The target is the transposase IS204/IS1001/IS1096/IS1165 zinc-finger domain-containing protein from Syntrophobacterales bacterium CG_4_8_14_3_um_filter_49_14.

Target sequence, possibly a single domain: MQLKTILNRVQKHSSFVYTDVRFVEGDPDEIEIDIRPRRGSRATCSGCGRRGASYDTLPARRFQFVPLWGILVFFVYPMRRVDCRRCGVTVEQVPWAEGKSPITTSYAWFLAG

Starting minibinder: NEMDKVMEKFMKKHPEVKEKYEKRIKKAAKESPEEFMRLLMEMEGDMLEVYMKFMEKEYGGKYSARFKRIVFVMLWIKAVMQILN

Computed backbone of the complex, before any changes:
């Protein structure tokens, strides 16, 4: 799977917005991209895939994206928990990652290819 | 901070690169992954050309290659974000 296809998959979901970009000095250097839910969007239950009422918001989590020009790139997103009628309180499913993985689905495909 | 100030000055002086691509990228993002990425790569090339001239004119040799590279990547990301949001 080509990098370009992976990036497009991450960007197709209109339920989220990118809100900030910041430089983090390091070795290697890093860029963080803040993501937040679009106003009025509902969270998706990771247990059953249904949308549900927001229960709370967890501390921000970093998801490693494909590096750009030798710079590490991360999405930074505070995961929501969902009050799911079927599954109870569960962490939301987001379109760029699976489970507790510290990397985006796009980066996992990049590494495997 | 200093990188933010440079980025803001570039975006104010050179809005034309993002504007050239905005409608086409928005359309391709919905319809064609291949065309979307081709347009992103084309915008990167055009933006880099304008950016390097801007940095030389405004700052000469003031900033390291590392600084200039980081600022460029952040500018390109910001342009993409602004188009897709």

All structures and binding effects here are predicted by computer, not measured.

How does R to Y at position 69, in binder helix 4, rate for predicted binding?

Result: Harmful, most likely. The arginine packs against target W69 and hydrogen-bonds to its backbone. Tyrosine probably cannot reproduce that bond, and the mutant has no reliable pose. The starting design remains the incumbent.

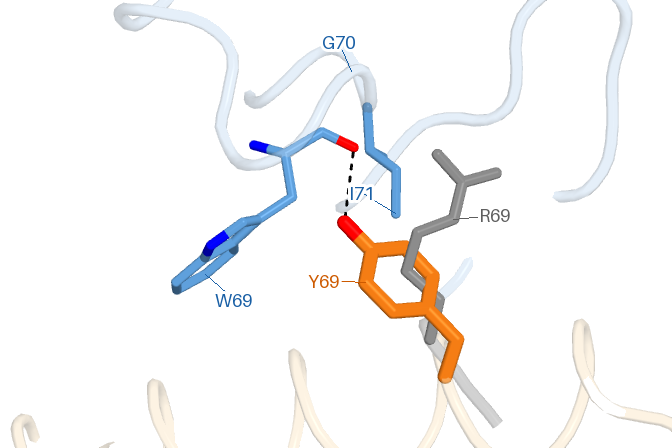
R to Y at position 69 near target W69, G70 and I71, with the old side chain gray, the new orange and target residues blue. Here and below, any dashes link polar atoms that lie close in one sampled model; the text goes by what most predictions agree on, which may be fewer bonds.

Does V to I at position 73, also in helix 4, gain or lose predicted affinity?

Result: It loses affinity. Valine nestles among target I31, L68, W69 and I71, whereas isoleucine keeps only W69. Binder R69 and F72 also lose their packing on W69, suggesting that the extra carbon disturbs the local fit.

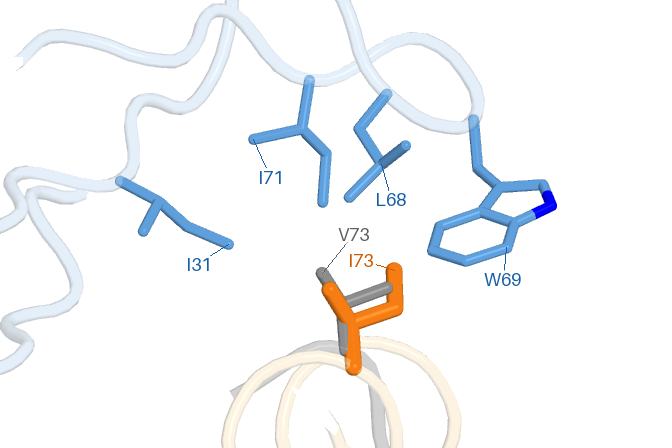
V to I at position 73, with target I31, L68, W69 and I71.

After R to G at position 66 and V to L at position 73, is the binder predicted to attach better?

Result: No, far less well. Glycine removes helix 4's salt bridges to target E25 and D29, while leucine reshapes a hydrophobic contact. No dependable pose emerges, and either substitution could be responsible.

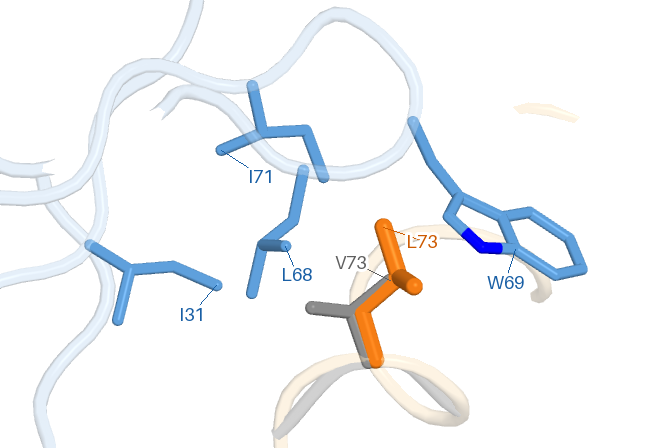
V to L at position 73, overlaid on the incumbent's pose beside target I31, L68, W69 and I71.

How does V to Y at position 73 rate in the prediction?

Result: Neutral, most likely, so the incumbent stays. Tyrosine gives up target I31 and I71, and binder R69 and F72 stop packing on target W69. However, it retains L68 and W69 and adds a hydrogen bond to W69, which may compensate. Size alone evidently does not govern this position.

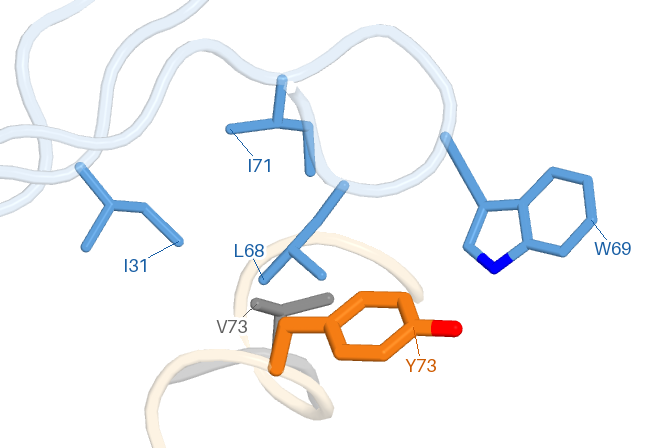
V to Y at position 73, with target I31, L68, W69 and I71.

Is affinity expected to rise or fall with I to Q at position 77?

Result: It falls sharply. This helix 4 isoleucine rests on V21, I31 and I33 in the target's strands. The mutant finds no convincing pose, plausibly because a polar amide suits this greasy patch poorly.

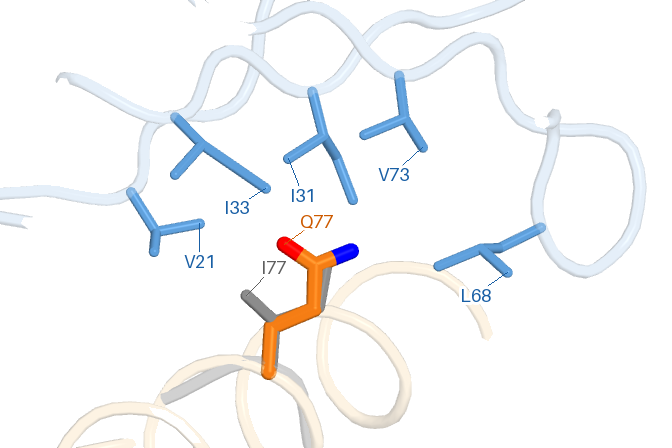
I to Q at position 77, overlaid on the incumbent's pose near target V21, I31, I33, L68 and V73.

Does the modelled binder attach better after V to R at position 73?

Result: No, less well, and its pose is uncertain. Arginine presumably brings an uncompensated charge into the hydrophobic cluster that valine occupies.

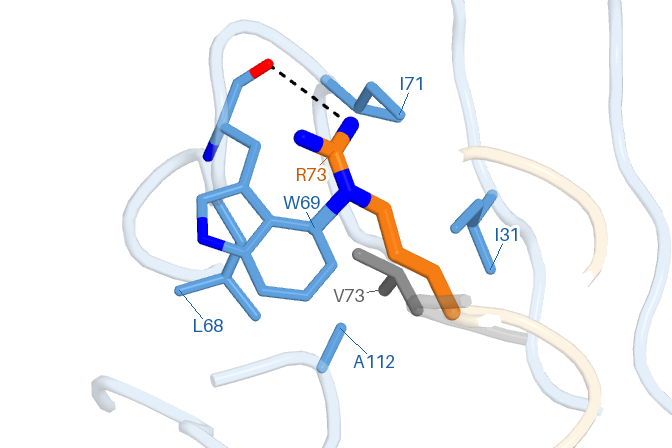
V to R at position 73, with target I31, L68, W69, I71 and A112.

How does F to Y at position 72, in helix 4, rate for computed binding?

Result: Harmful, most likely. Phenylalanine packs against target W69, but tyrosine makes no lasting contact. Binder I70 also loses target D29, although binder P33 picks up target K4. Why one hydroxyl does this is unclear.

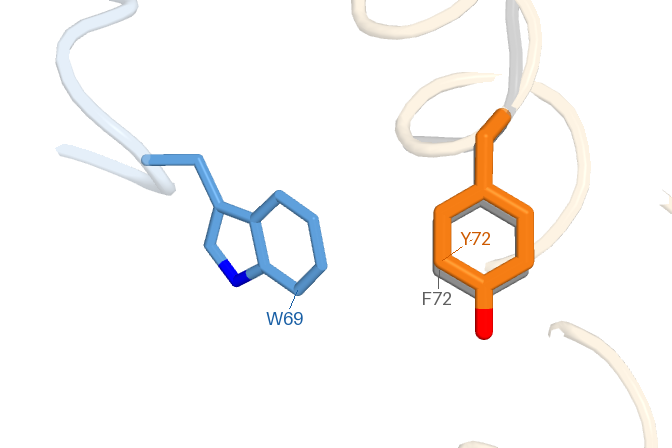
F to Y at position 72, with target W69.

Does N to D at position 85, the binder's tail, gain or lose predicted affinity?

Result: It loses a great deal, leaving no reliable pose. Asparagine touches target V17 and hydrogen-bonds to the backbone of Y18. Aspartate is similarly shaped but charged, and its side chain cannot donate a hydrogen bond, which may explain the loss.

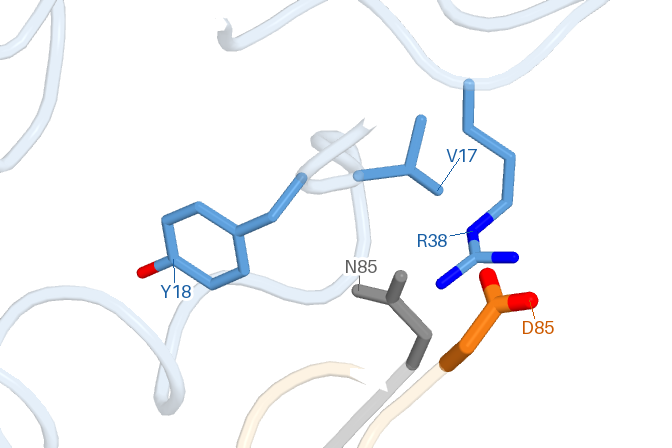
N to D at position 85, with target V17, Y18 and R38.

Is attachment predicted to improve after I to M at position 70?

Result: No, it is far weaker, with no trustworthy pose. Isoleucine in helix 4 fits against target F23, D29 and I71. Methionine is also hydrophobic, so its longer, unbranched shape is the likelier problem.

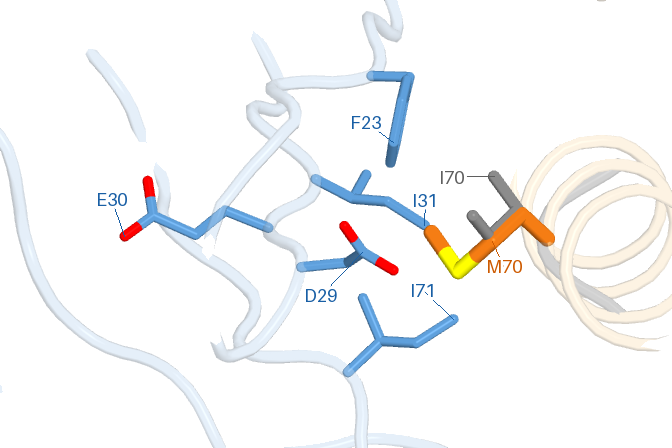
I to M at position 70, overlaid on the incumbent's pose beside target F23, D29, E30, I31 and I71.

How do F to A at position 36 and I to T at position 70 rate together in the prediction?

Result: Harmful, most likely. In helix 3, phenylalanine packs on target N8, whereas alanine only grazes L7. Threonine keeps target F23 and I71 but loses D29, and binder K78 leaves target V21. Packing thins at both sites, so neither can be singled out.

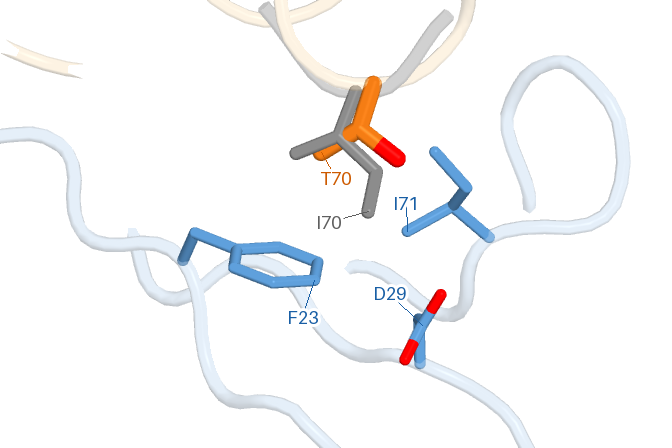
I to T at position 70, with target F23, D29 and I71.

Do F to R at position 72 and I to T at position 77 gain or lose computed affinity?

Result: They lose heavily, and no credible pose remains. Polar side chains replace the hydrophobic partners of target W69 and of V21, I31 and I33. Either substitution could be the cause.

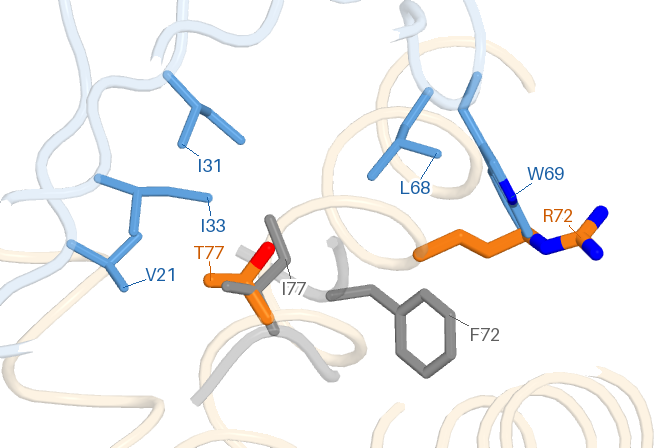
F to R at position 72 and I to T at position 77, overlaid on the incumbent's pose near target V21, I31, I33, L68 and W69.

After M to A at position 74, is the binder expected to attach better?

Result: No, much less well. Methionine reaches from helix 4 across target V21, R22, F23 and I31. Alanine probably leaves that surface uncovered, and the mutant's placement is unreliable.

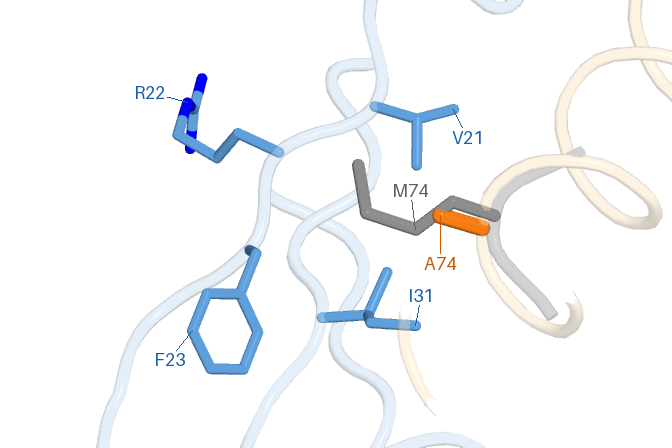
M to A at position 74, overlaid on the incumbent's pose beside target V21, R22, F23 and I31.

How do F to Y at position 72 and L to F at position 84 rate for predicted binding?

Result: Neutral, most likely, and neither is kept. The pose shifts, with tyrosine now packing on target W69. Near the end of helix 4, leucine's contact with target Q11 gives way to phenylalanine brushing R38 and A112. Since the tyrosine alone fares worse, F84 seems to offset it, perhaps through the shift.

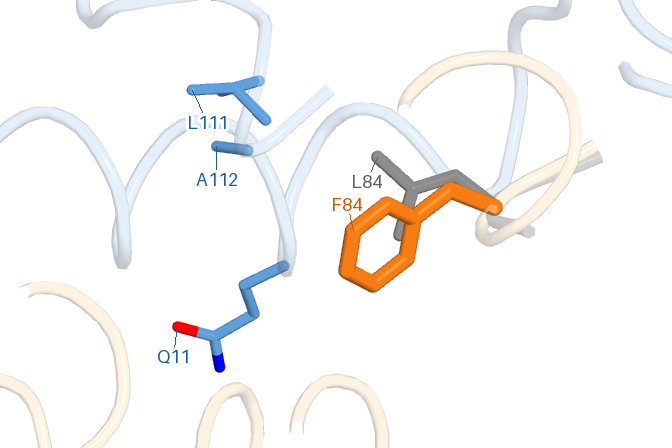
L to F at position 84, with target Q11, L111 and A112.

Does P to S at position 33, in helix 3, gain or lose modelled affinity?

Result: It gains affinity and becomes the incumbent. Proline only skims target N8, while serine hydrogen-bonds to N8 and K12, and binder M37 gains packing on target T5. A polar side chain seems to suit this polar face of the target's helix.

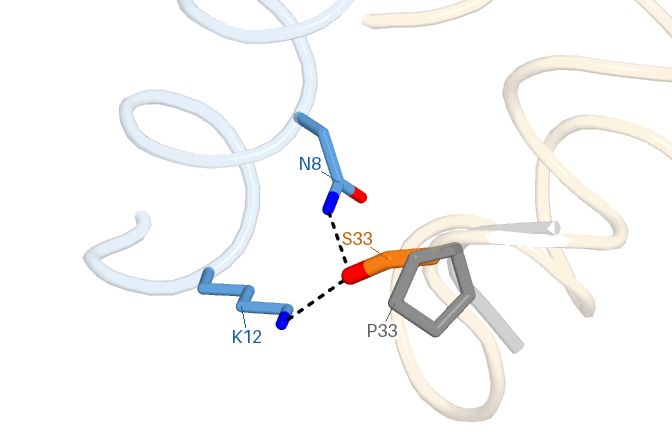
P to S at position 33, with target N8 and K12.

After S to E at position 33 and M to I at position 81, is attachment predicted to improve?

Result: Yes, and both enter the incumbent. Glutamate packs on target N8 without serine's hydrogen bonds. In helix 4, isoleucine keeps methionine's contact with target Y18 but loses V21, and binder M37 leaves target T5. These contacts do not explain the gain, and neither substitution can be credited alone.

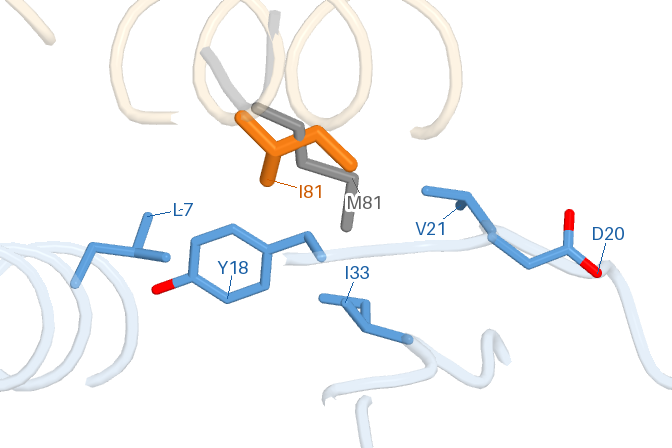
M to I at position 81, with target L7, Y18, D20, V21 and I33.

How does M to N at position 41, in helix 3, rate in the prediction?

Result: Neutral, most likely, so methionine stays. Packing against target K4 is exchanged for a hydrogen bond to it, apparently an even trade.

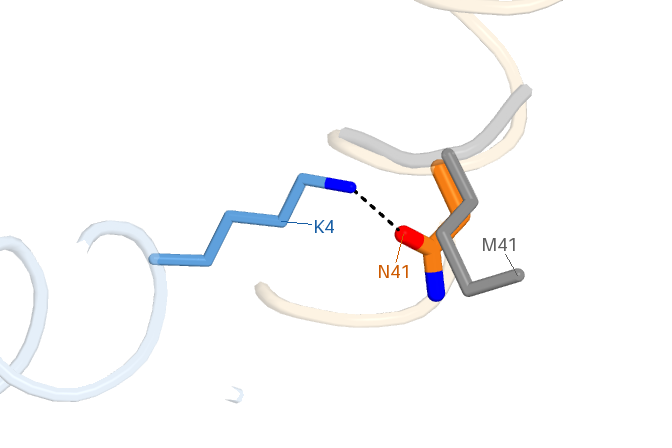
M to N at position 41, with target K4.

Does M to D at position 41 gain or lose predicted affinity?

Result: It gains affinity and is kept. Aspartate replaces methionine's packing on target K4 with a salt bridge, and binder M37 regains target T5. Since similarly sized asparagine brings no gain, the negative charge is probably what helps.

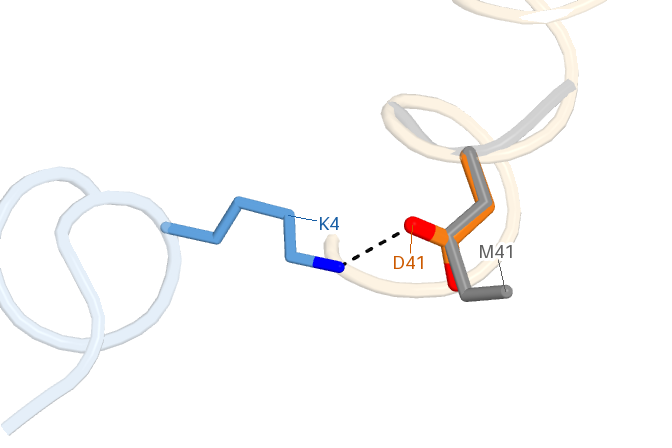
M to D at position 41, with target K4.

This mutant is the best overall, carrying P to E at position 33, M to D at position 41 and M to I at position 81. It has a confidently modelled interface and is predicted to bind far better than the starting design.

Final sequence: NEMDKVMEKFMKKHPEVKEKYEKRIKKAAKESEEEFMRLLDEMEGDMLEVYMKFMEKEYGGKYSARFKRIVFVMLWIKAVIQILN

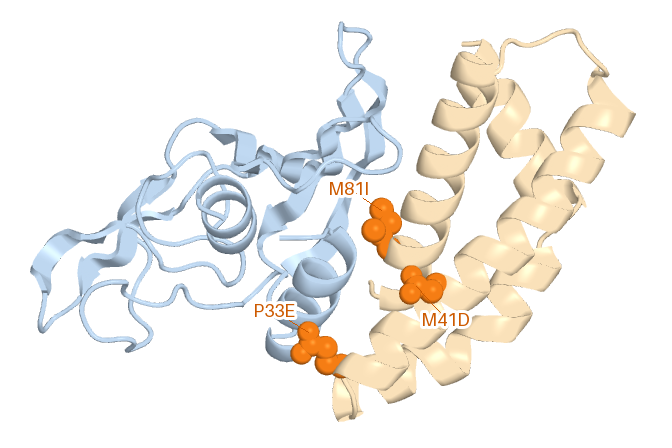
The final complex, with the target pale blue, the binder pale orange and side chains changed from the start as orange spheres.

For this target, the predictions favor a closely fitted hydrophobic face on binder helix 4. I70, M74 and I77 cover the target's strands around V21, F23, I31 and I33, while F72 and V73 meet the loop bearing target W69. Tyrosine is tolerated at binder position 73 without benefit. Around this core, they favor binder R69 and N85 for hydrogen bonds to the target's backbone. Binder R66 pairs with target E25 and D29, though its contribution is not isolated.

On helix 3, they favor aspartate at position 41, opposite target K4, and a polar residue at position 33, beside target N8: serine, or glutamate together with binder I81. They argue against polar or charged replacements such as Q77 and R73 in the binder's core, shortening M74, a negative charge at position 85, and assuming that similar side chains are interchangeable at positions 70, 72 and 73.